Side-chain swaps in a nanobody directed at a fungal AMP-binding enzyme domain

The target is a fungal AMP-binding enzyme C-terminal domain-containing protein: MTAKYAPVEGETGRPKELWVKGPNVFLGYLNNPKANGESFSEDGYYKTGDVGYEDESGHFYITDRVKELIKYNGFQVAPAELEAIALWHPAIADVAVTGIKDGQSGTELPRAYVVVAPGYEGSQNTADAIYQYVSDQVINYKRLRGGVRFVPAIPRNPSGKILRRELKKLDRVVKL

The starting nanobody, numbered sequentially along its chain, is: EVQLVESGGGLVQAGGSLRLSCVASGIDVETSKMAWYRQPPGNERDWVATIFRKYIFYADSVKGRFTVSRDNAKNTLYLQMNSLEPEDTATYYCWDNSKKIWGQGTLVTVSS

Computed backbone of the complex, before any changes:
Amino acid sequence: MTAKYAPVEGETGRPKELWVKGPNVFLGYLNNPKANGESFSEDGYYKTGDVGYEDESGHFYITDRVKELIKYNGFQVAPAELEAIALWHPAIADVAVTGIKDGQSGTELPRAYVVVAPGYEGSQNTADAIYQYVSDQVINYKRLRGGVRFVPAIPRNPSGKILRRELKKLDRVVKL
Amino acid sequence: EVQLVESGGGLVQAGGSLRLSCVASGIDVETSKMAWYRQPPGNERDWVATIFRKYIFYADSVKGRFTVSRDNAKNTLYLQMNSLEPEDTATYYCWDNSKKIWGQGTLVTVSS
């Protein structure tokens, strides 16, 4: 099996999709040429929909799904980058980042869902500290403009994958 | 099999020093997010310090007096406590964030 990273469509630079090719790779959907055309590159690589990087030793690290990239004002922001940076903060036991729609602009804003570490409370002061900490570590367009929301747990499947749809259910605005 | 074992607590006079150890099994201290907490008698556990790779954070109450370090070959986390005050009297716990486990704690008593 051979693999390469390709730029995510419509984005310059950072996020790259893993494309794979080999005899053990899925050959296509039965009788569905449109799905096959969307799933394969012109040179026959299967587009995995996984975003990640290859280290200097040739090991692949999958960090995100293309569908889960946050689309802020023409930039794509990887949730895994923000999650890794946020986890440095002592107040955070667990974190997931996803995009939330901004009703005014129509863009997505990065929002962090945080489980607090022992000894911390899910207060506004803690949220502000986390926001500022992440802001100091990233370029401006990657800031947590969707805010910090505290949750009792990050929903994950048995494999450890974050169930981002379950998190988004917590975003419902209380009517006033 | 996954465990944290603290040691090095004891009775010390105010102004003295102690070094606490946390020996880890099933956890890689070099790469794990780990922390020291303390529980004063009759109180809740308070955060003391966190280490995650090269990043080290201290509570304001201990900054400048306490130092976290590790020995990767021994898979051990340390807390060097200097200029101890009676307010530092507590049971000190090692915590690992990835496994969500505590050690058993080691008691530090600082007498006036």
């Amino acid at each position: 099996m051979t693999a390469k990273y390709a730029p995510v469509e419509g984005e310059t630079g950072r996020p790259k999709e893993l494309w794979v090719k080999g005899p053990n790779v899925f050959l296509g959907y039965l009788n569905n040429p449109k799905a096959n055309g969307e799933s394969f590159s012109e040179d026959g690589y299967y587009k995995t929909g996984d975003v990640g990087y290859e280290d200097e030793s040739g090991h692949f690290y999958i960090t995100d799904r293309v569908k889960e990239l946050i689309k802020y004002n023409g930039f794509q922001v990887a949730p895994a980058e923000l999650e890794a940076i946020a986890l440095w903060h002592p107040a955070i036991a667990d974190v997931a980042v996803t995009g939330i729609k901004d009703g005014q602009s129509g863009t997505e804003l990065p929002r962090a869902y945080v489980v607090v570490a022992p000894g911390y409370e899910g207060s506004q002061n803690t949220a502000d500290a986390i926001y500022q900490y992440v802001s100091d570590q990233v370029i401006n367009y990657k800031r947590l403009r969707g805010g910090v929301r505290f949750v009792p747990a990050i929903p994950r499947n048995p494999s450890g994958k974050i169930l981002r749809r379950e998190l988004k259910k917590l975003d419902r605005v209380v009517k006033l | 099999e996954v465990q944290l074992v603290e040691s090095g607590g004891g009775l010390v006079q105010a102004g003295g020093s102690l070094r606490l150890s946390c020996v880890a099994s099933g956890i890689d201290v070099e790469t794990s997010k780990m922390a020291w907490y303390r529980q004063p008698p009759g109180n809740e556990r308070d955060w003391v310090a966190t280490i995650f790779r090269k990043y080290i954070f201290y509570a304001d109450s201990v900054k400048g007096r306490f130092t976290v370090s590790r020995d990767n070959a021994k898979n051990t986390l340390y807390l060097q406590m200097n200029s101890l005050e009676p307010e530092d009297t507590a049971t000190y716990y090692c915590w690992d964030n990835s496994k969500k486990i505590w050690g058993q704690g080691t008691l530090v008593t600082v007498s006036s």

All structures and binding outcomes described here come from computational prediction rather than measurement.

The first variant of the nanobody is K33->R/K100->R. K33, in CDR1, hydrogen-bonds to the backbone of target L87, H89 and I92, while K100, in CDR3, only grazes target A93. The variant is expected to be a much weaker binder than the starting design, which remains the baseline. It cannot be placed reliably on the target, so its contacts are unknown. Arginine keeps the charge, but its broad guanidinium group may not fit where lysine's compact amino group meets the backbone carbonyls.

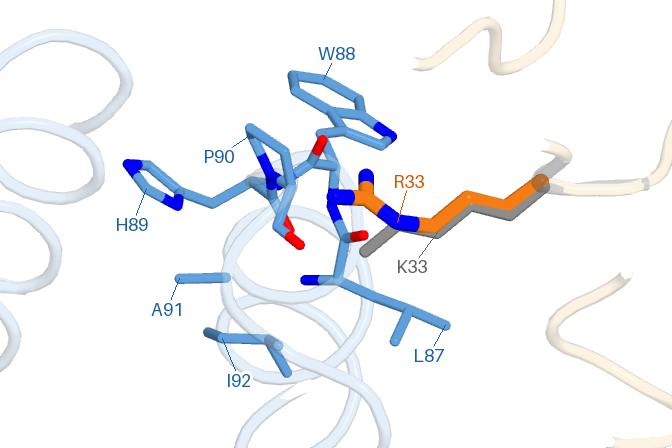
K33->R overlaid on the baseline pose near target L87, H89 and I92, with the old side chain gray, the new one orange and target residues blue. These views use one predicted model apiece and draw its polar contacts as dashes; the description keeps to bonds found in a majority of the models.

K33->D/F52->L/F57->M changes the same lysine and two CDR2 rings: F52, which lies against target L87 and W88, and F57, against target W88, P90 and Y133. The modelled interface deteriorates sharply, and no dependable pose emerges. Aspartate cannot donate hydrogen bonds to carbonyls and would tend to repel them, although the loss of the rings may also matter.

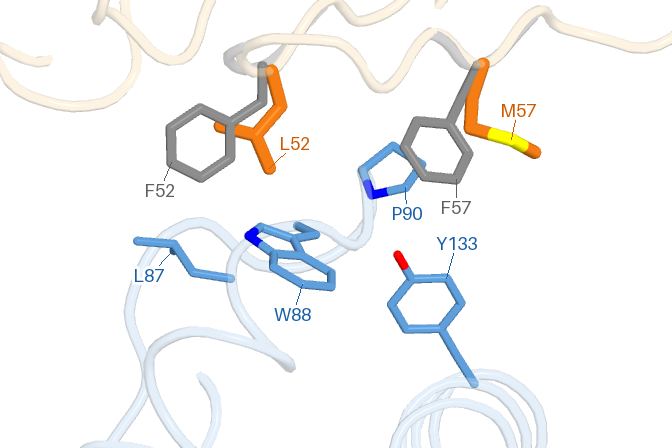
F52->L and F57->M overlaid on the baseline pose beside target L87, W88, P90 and Y133.

In Y55->R/F57->L, the CDR2 tyrosine resting on target W88 becomes charged, and its neighbour F57 becomes aliphatic. A far weaker binder is expected, with no trustworthy placement. Leucine may cover target P90 and Y133 less well than a flat ring does, but the two swaps cannot be separated.

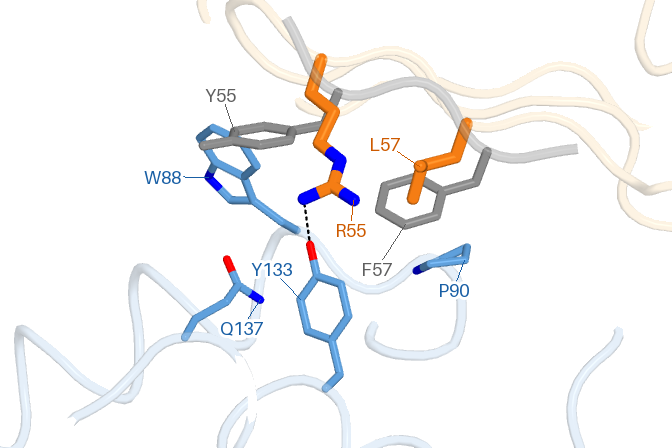
Y55->R and F57->L near target W88, P90 and Y133.

K33->R/I56->T pairs arginine at the backbone-binding position with a swap at I56, a CDR2 residue lacking steady target contact. Again the modelled interface deteriorates greatly, leaving the pose uncertain. Arginine at 33 is the common factor with the first variant and so the likelier cause, though I56 could help shape its loop.

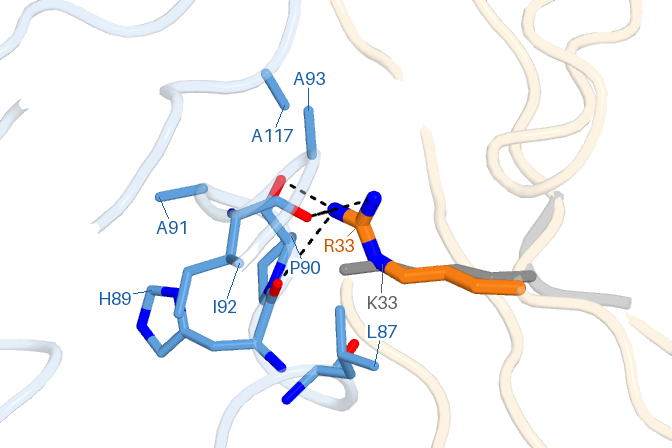
K33->R beside target L87, H89 and I92.

T50->L/F57->V alters two CDR2 residues that both touch target P90. This variant is expected to bind much more weakly and has no convincing pose. Leucine may crowd the proline, while valine is probably too short to replace the phenyl ring.

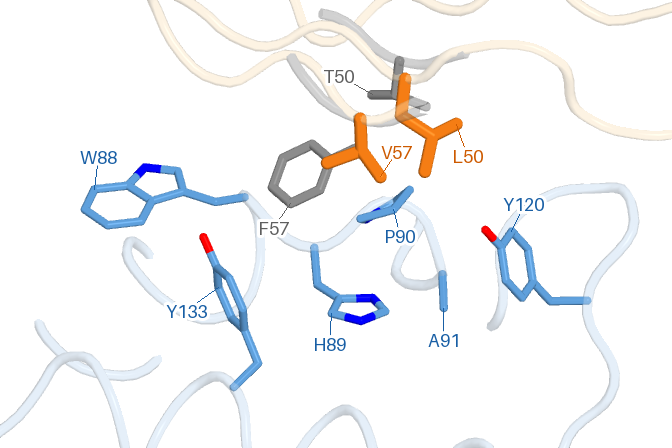
T50->L and F57->V overlaid on the baseline pose around target W88, P90 and Y133.

T50->A/F52->Y/K100->S trims the threonine on target P90, adds a hydroxyl to the ring on target L87 and W88, and shortens the lysine near target A93. The modelled interface deteriorates severely. Without a credible pose the cause is open, but alanine could leave a gap beside the proline, and the hydroxyl could lack a partner.

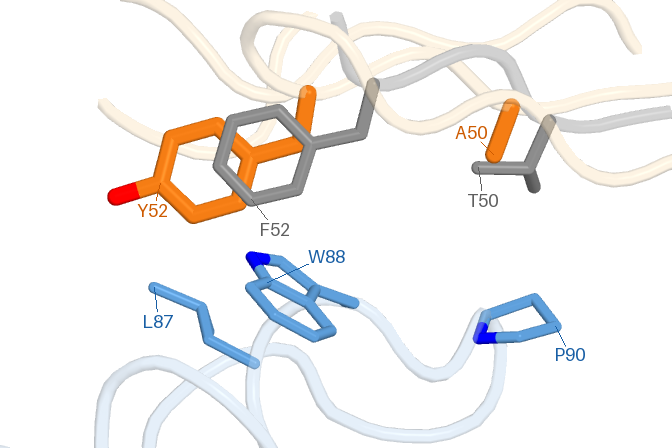
T50->A and F52->Y near target L87, W88 and P90.

Y55->F/N97->V removes the hydroxyl from the ring on target W88 and replaces N97, a CDR3 residue that contacts target A93 and hydrogen-bonds to its backbone. The result is expected to be a much weaker binder, and its position on the target is unresolved. Valine's side chain cannot hydrogen-bond, which seems a larger loss than the hydroxyl.

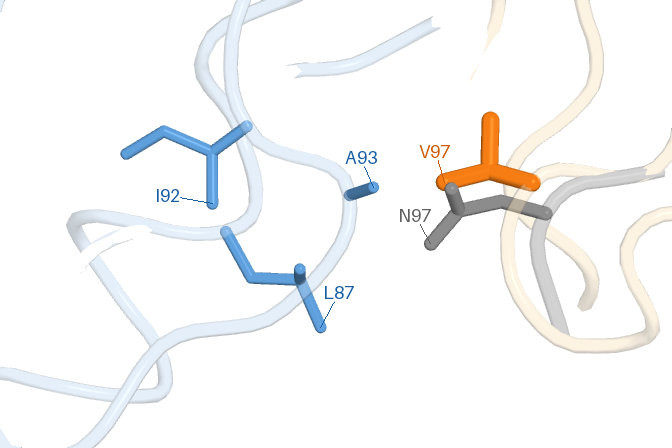
N97->V overlaid on the baseline pose near target I92 and A93.

With K33->S/K100->I, the nanobody gives up both the lysine bonded to the target backbone and the one skimming target A93. A large deterioration of the modelled interface follows, with no reliable pose. Serine can donate a hydrogen bond, but it is uncharged and probably too short to reach the same carbonyls.

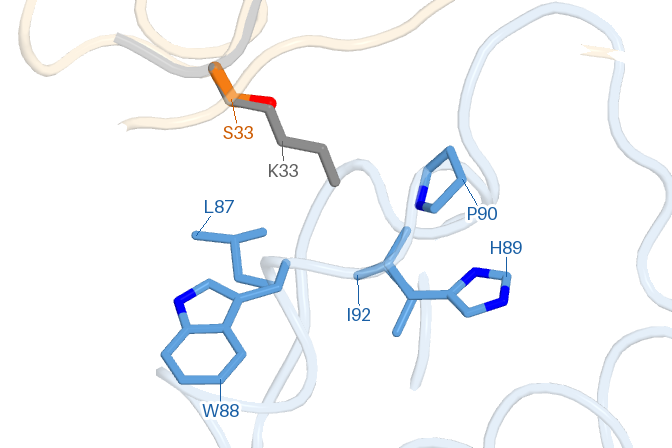
K33->S overlaid on the baseline pose near target L87, H89 and I92.

Y55->W/N97->V enlarges the ring on target W88 and again puts valine in place of the asparagine bonded to target A93. Expected binding is far weaker, and the pose is uncertain. Two different rings at 55 have now given the same result alongside V97, which casts suspicion on the valine.

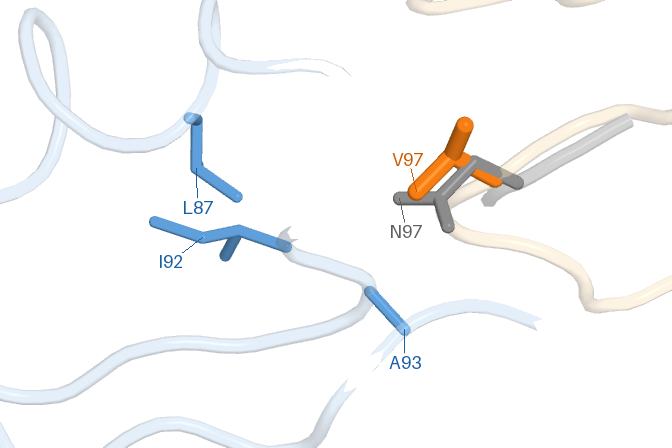
N97->V beside target L87, I92 and A93.

Y55->D/F57->Y/N97->L changes the tyrosine on target W88, the phenylalanine spanning target W88, P90 and Y133, and the asparagine at target A93. The modelled interface deteriorates drastically and yields no dependable placement. Leucine approximates asparagine's size without its amide, so the same hydrogen bond may be missed, though the added polarity in CDR2 could contribute.

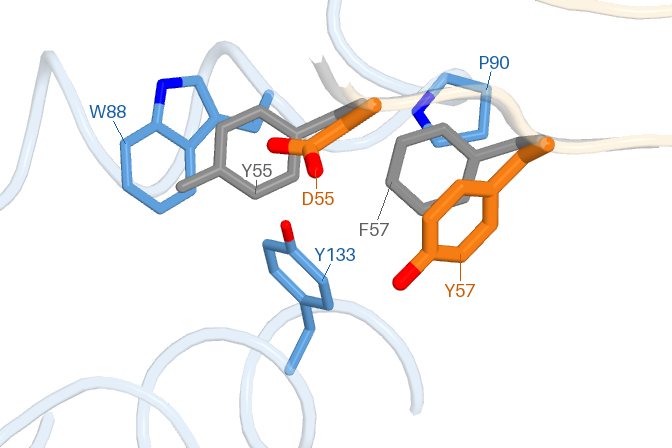
Y55->D and F57->Y overlaid on the baseline pose near target W88, P90 and Y133.

D28->T/Y55->G replaces a CDR1 aspartate that has no steady target contact and removes the side chain lying on target W88. This variant is expected to be a stronger binder, and it becomes the baseline. T28 likewise makes no lasting contact and G55 only brushes W88, but nanobody R53 now rests against that tryptophan. Glycine may let CDR2 turn more easily and settle around the indole ring, although an indirect effect of T28 cannot be excluded.

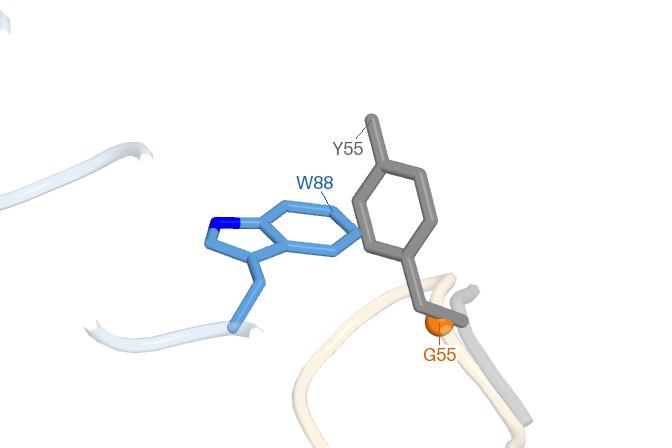
Y55->G next to target W88.

On this baseline, F52->V/G55->K/K100->V shrinks the ring on target L87 and W88, restores a side chain at 55 beside W88, and replaces the lysine grazing target A93. The modelled interface deteriorates substantially. V52 and K55 both touch W88, but position 52 loses L87, nanobody F57 loses W88, and V100 has no steady contact. Giving up glycine may undo a favorable loop shape, and valine at 100 offers no donor for the nearby target backbone.

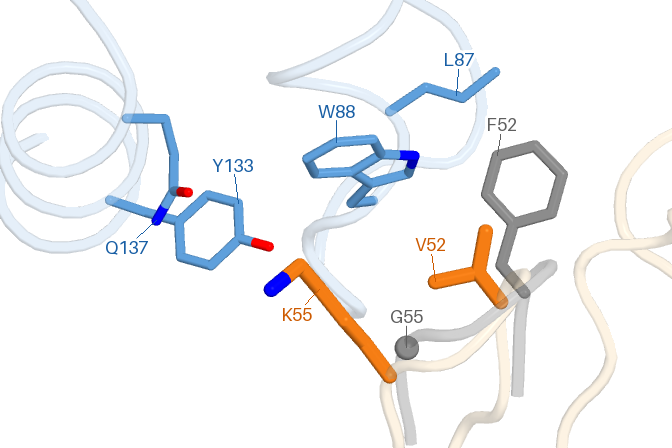
F52->V and G55->K near target L87, W88 and Y133.

F52->T/R53->P/K99->N changes the ring on target L87 and W88, the arginine on W88, and a CDR3 lysine without steady target contact. The modelled interface improves, and all three swaps enter the baseline. T52 and P53 lie against W88, as does nanobody K33, while K100 now contacts target A93 and hydrogen-bonds to its backbone. N99 makes no steady contact. Position 52 loses L87 and F57 loses W88, just as in the preceding variant, so those losses alone are unlikely to explain that result. Proline may stiffen CDR2 and present its ring to the indole, but no single swap can be credited.

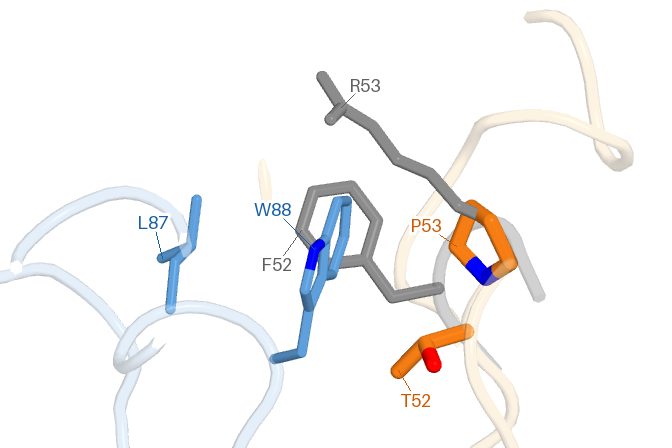
F52->T and R53->P beside target L87 and W88.

T52->F/W95->Y restores the original ring at a position touching target W88 and reduces the CDR3 tryptophan that sits on target P118. The variant is expected to be a much weaker binder, with no reliable pose. Tyrosine may cover the proline less fully, or phenylalanine, accommodated in earlier baselines, may no longer fit beside nanobody P53.

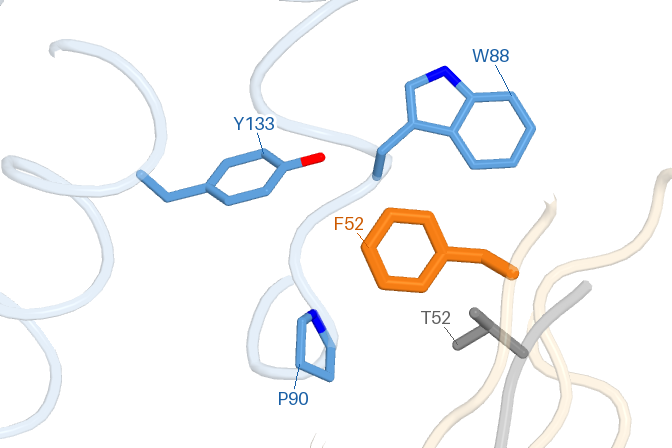
T52->F near target W88, P90 and Y133.

K33->R/P53->S/K54->S replaces the backbone-binding lysine and two CDR2 residues, all of which touch target W88 in the baseline. Here the modelled interface deteriorates sharply, and the placement is uncertain. Arginine at 33 is again a suspect, and the serines would offer the tryptophan little nonpolar surface.

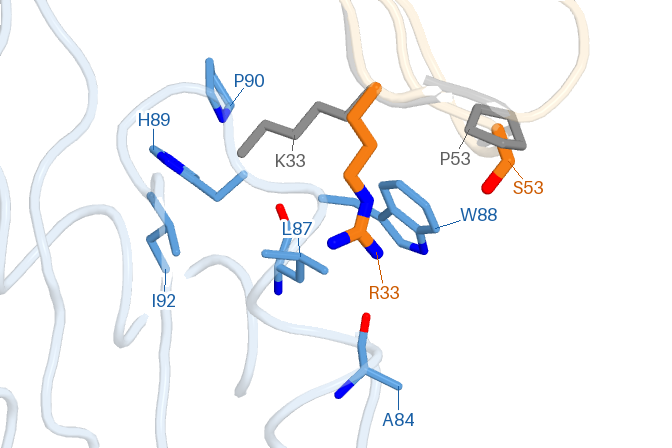
K33->R and P53->S overlaid on the baseline pose near target L87, W88, H89 and I92.

M34->L/K100->R changes a CDR1 methionine with no steady target contact and the lysine now bonded to the backbone of target A93. The modelled interface is essentially unchanged in quality, and the baseline is kept. L34 makes no lasting contact, while R100 exchanges the A93 interactions for a salt bridge with target D94, plausibly an even trade. This tolerance further implicates position 33 in the first variant, although the baseline differs.

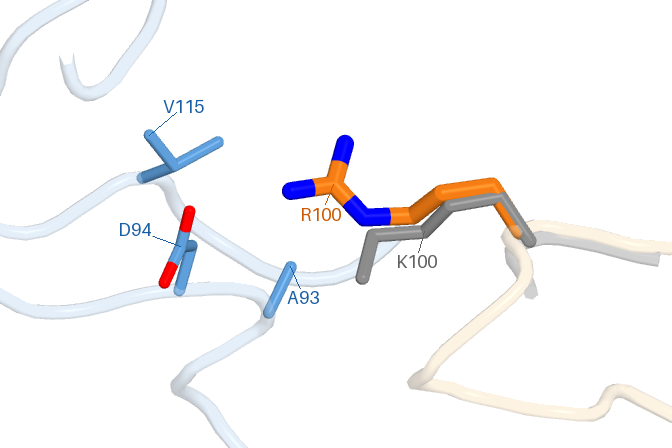
K100->R near target A93 and D94.

K33->L/F57->M/K100->M replaces both lysines that bond to the target backbone, along with the ring on target P90 and Y133. A far weaker binder is expected, and no convincing pose is found. Leucine and methionine preserve some of lysine's hydrocarbon character but cannot donate side-chain hydrogen bonds, and M57 may fit less snugly than the ring.

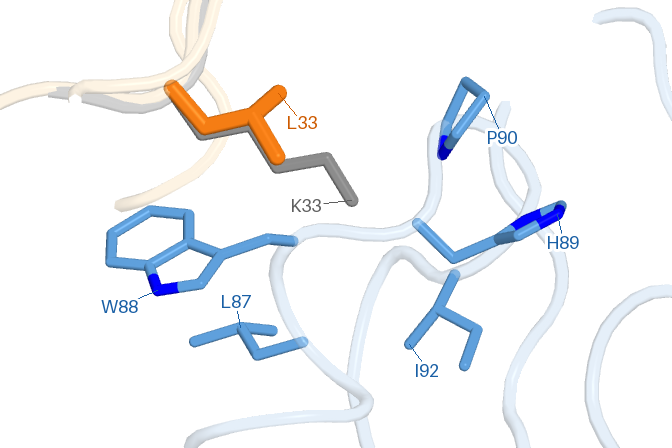
K33->L overlaid on the baseline pose near target L87, W88, H89 and I92.

K33->I/T50->Y/N97->Y alters the lysine at the backbone of target L87, H89 and I92, the threonine on target P90, and the asparagine at target A93. The modelled interface deteriorates greatly, with no dependable pose. Isoleucine cannot satisfy the carbonyls, and the tyrosines may be too bulky for their sites.

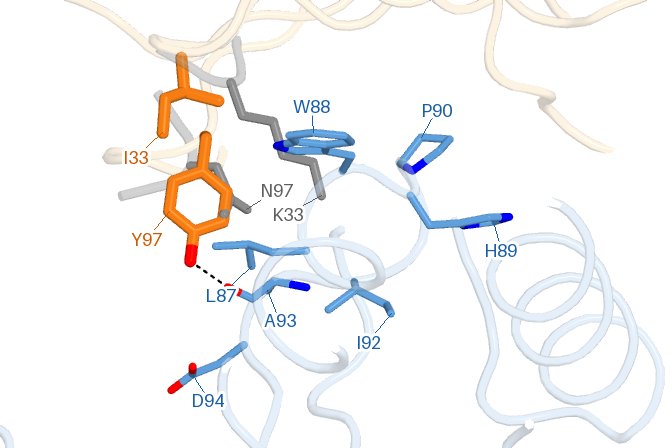
K33->I and N97->Y near target L87, H89, I92 and A93.

The best design overall carries D28->T/F52->T/R53->P/Y55->G/K99->N. It has a confidently modelled interface and is expected to be a much stronger binder than the starting nanobody: EVQLVESGGGLVQAGGSLRLSCVASGITVETSKMAWYRQPPGNERDWVATITPKGIFYADSVKGRFTVSRDNAKNTLYLQMNSLEPEDTATYYCWDNSNKIWGQGTLVTVSS

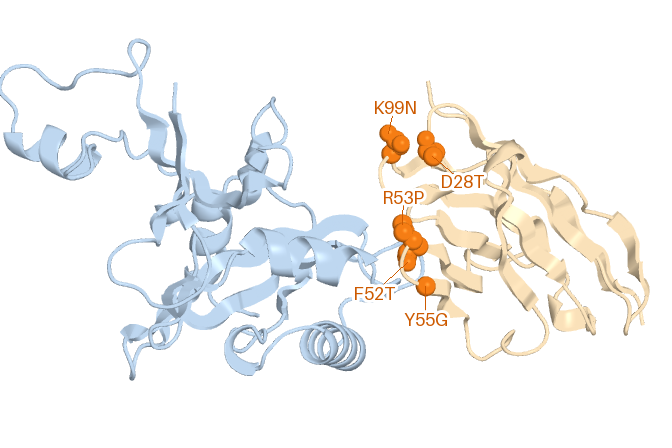
The final complex, with the target pale blue, the nanobody pale orange and side chains that differ from the start as orange spheres.

Against this target, the predictions favor a binder that combines hydrogen bonds to exposed backbone with nonpolar cover for the surrounding rings. Lysine is favored at nanobody position 33, where it appears to cap the carbonyls of target L87, H89 and I92 at the end of a helix. Asparagine at 97 serves the backbone of target A93, and position 100 suits either lysine, which also reaches A93, or arginine, which pairs with target D94. Nanobody T50 and F57 cover target P90, with F57 extending to Y133, and W95 covers target P118. The framework residues were never varied but also contribute: W47 lies on target P90 and Y120, and Y37 and W102 on P118, with Y37 bonding to its backbone. Around target W88, the predictions favor a compact CDR2 with T52, P53, K54 and G55 over the original aromatic residues at 52 and 55.

The predictions disfavor replacing nanobody K33, even with arginine, putting hydrophobic residues at 97, removing the positive charge at 100, and changing T50, F57 or W95. Because every variant combines swaps, these preferences are inferences, best supported at K33 and least where a position, such as 95, was changed only once.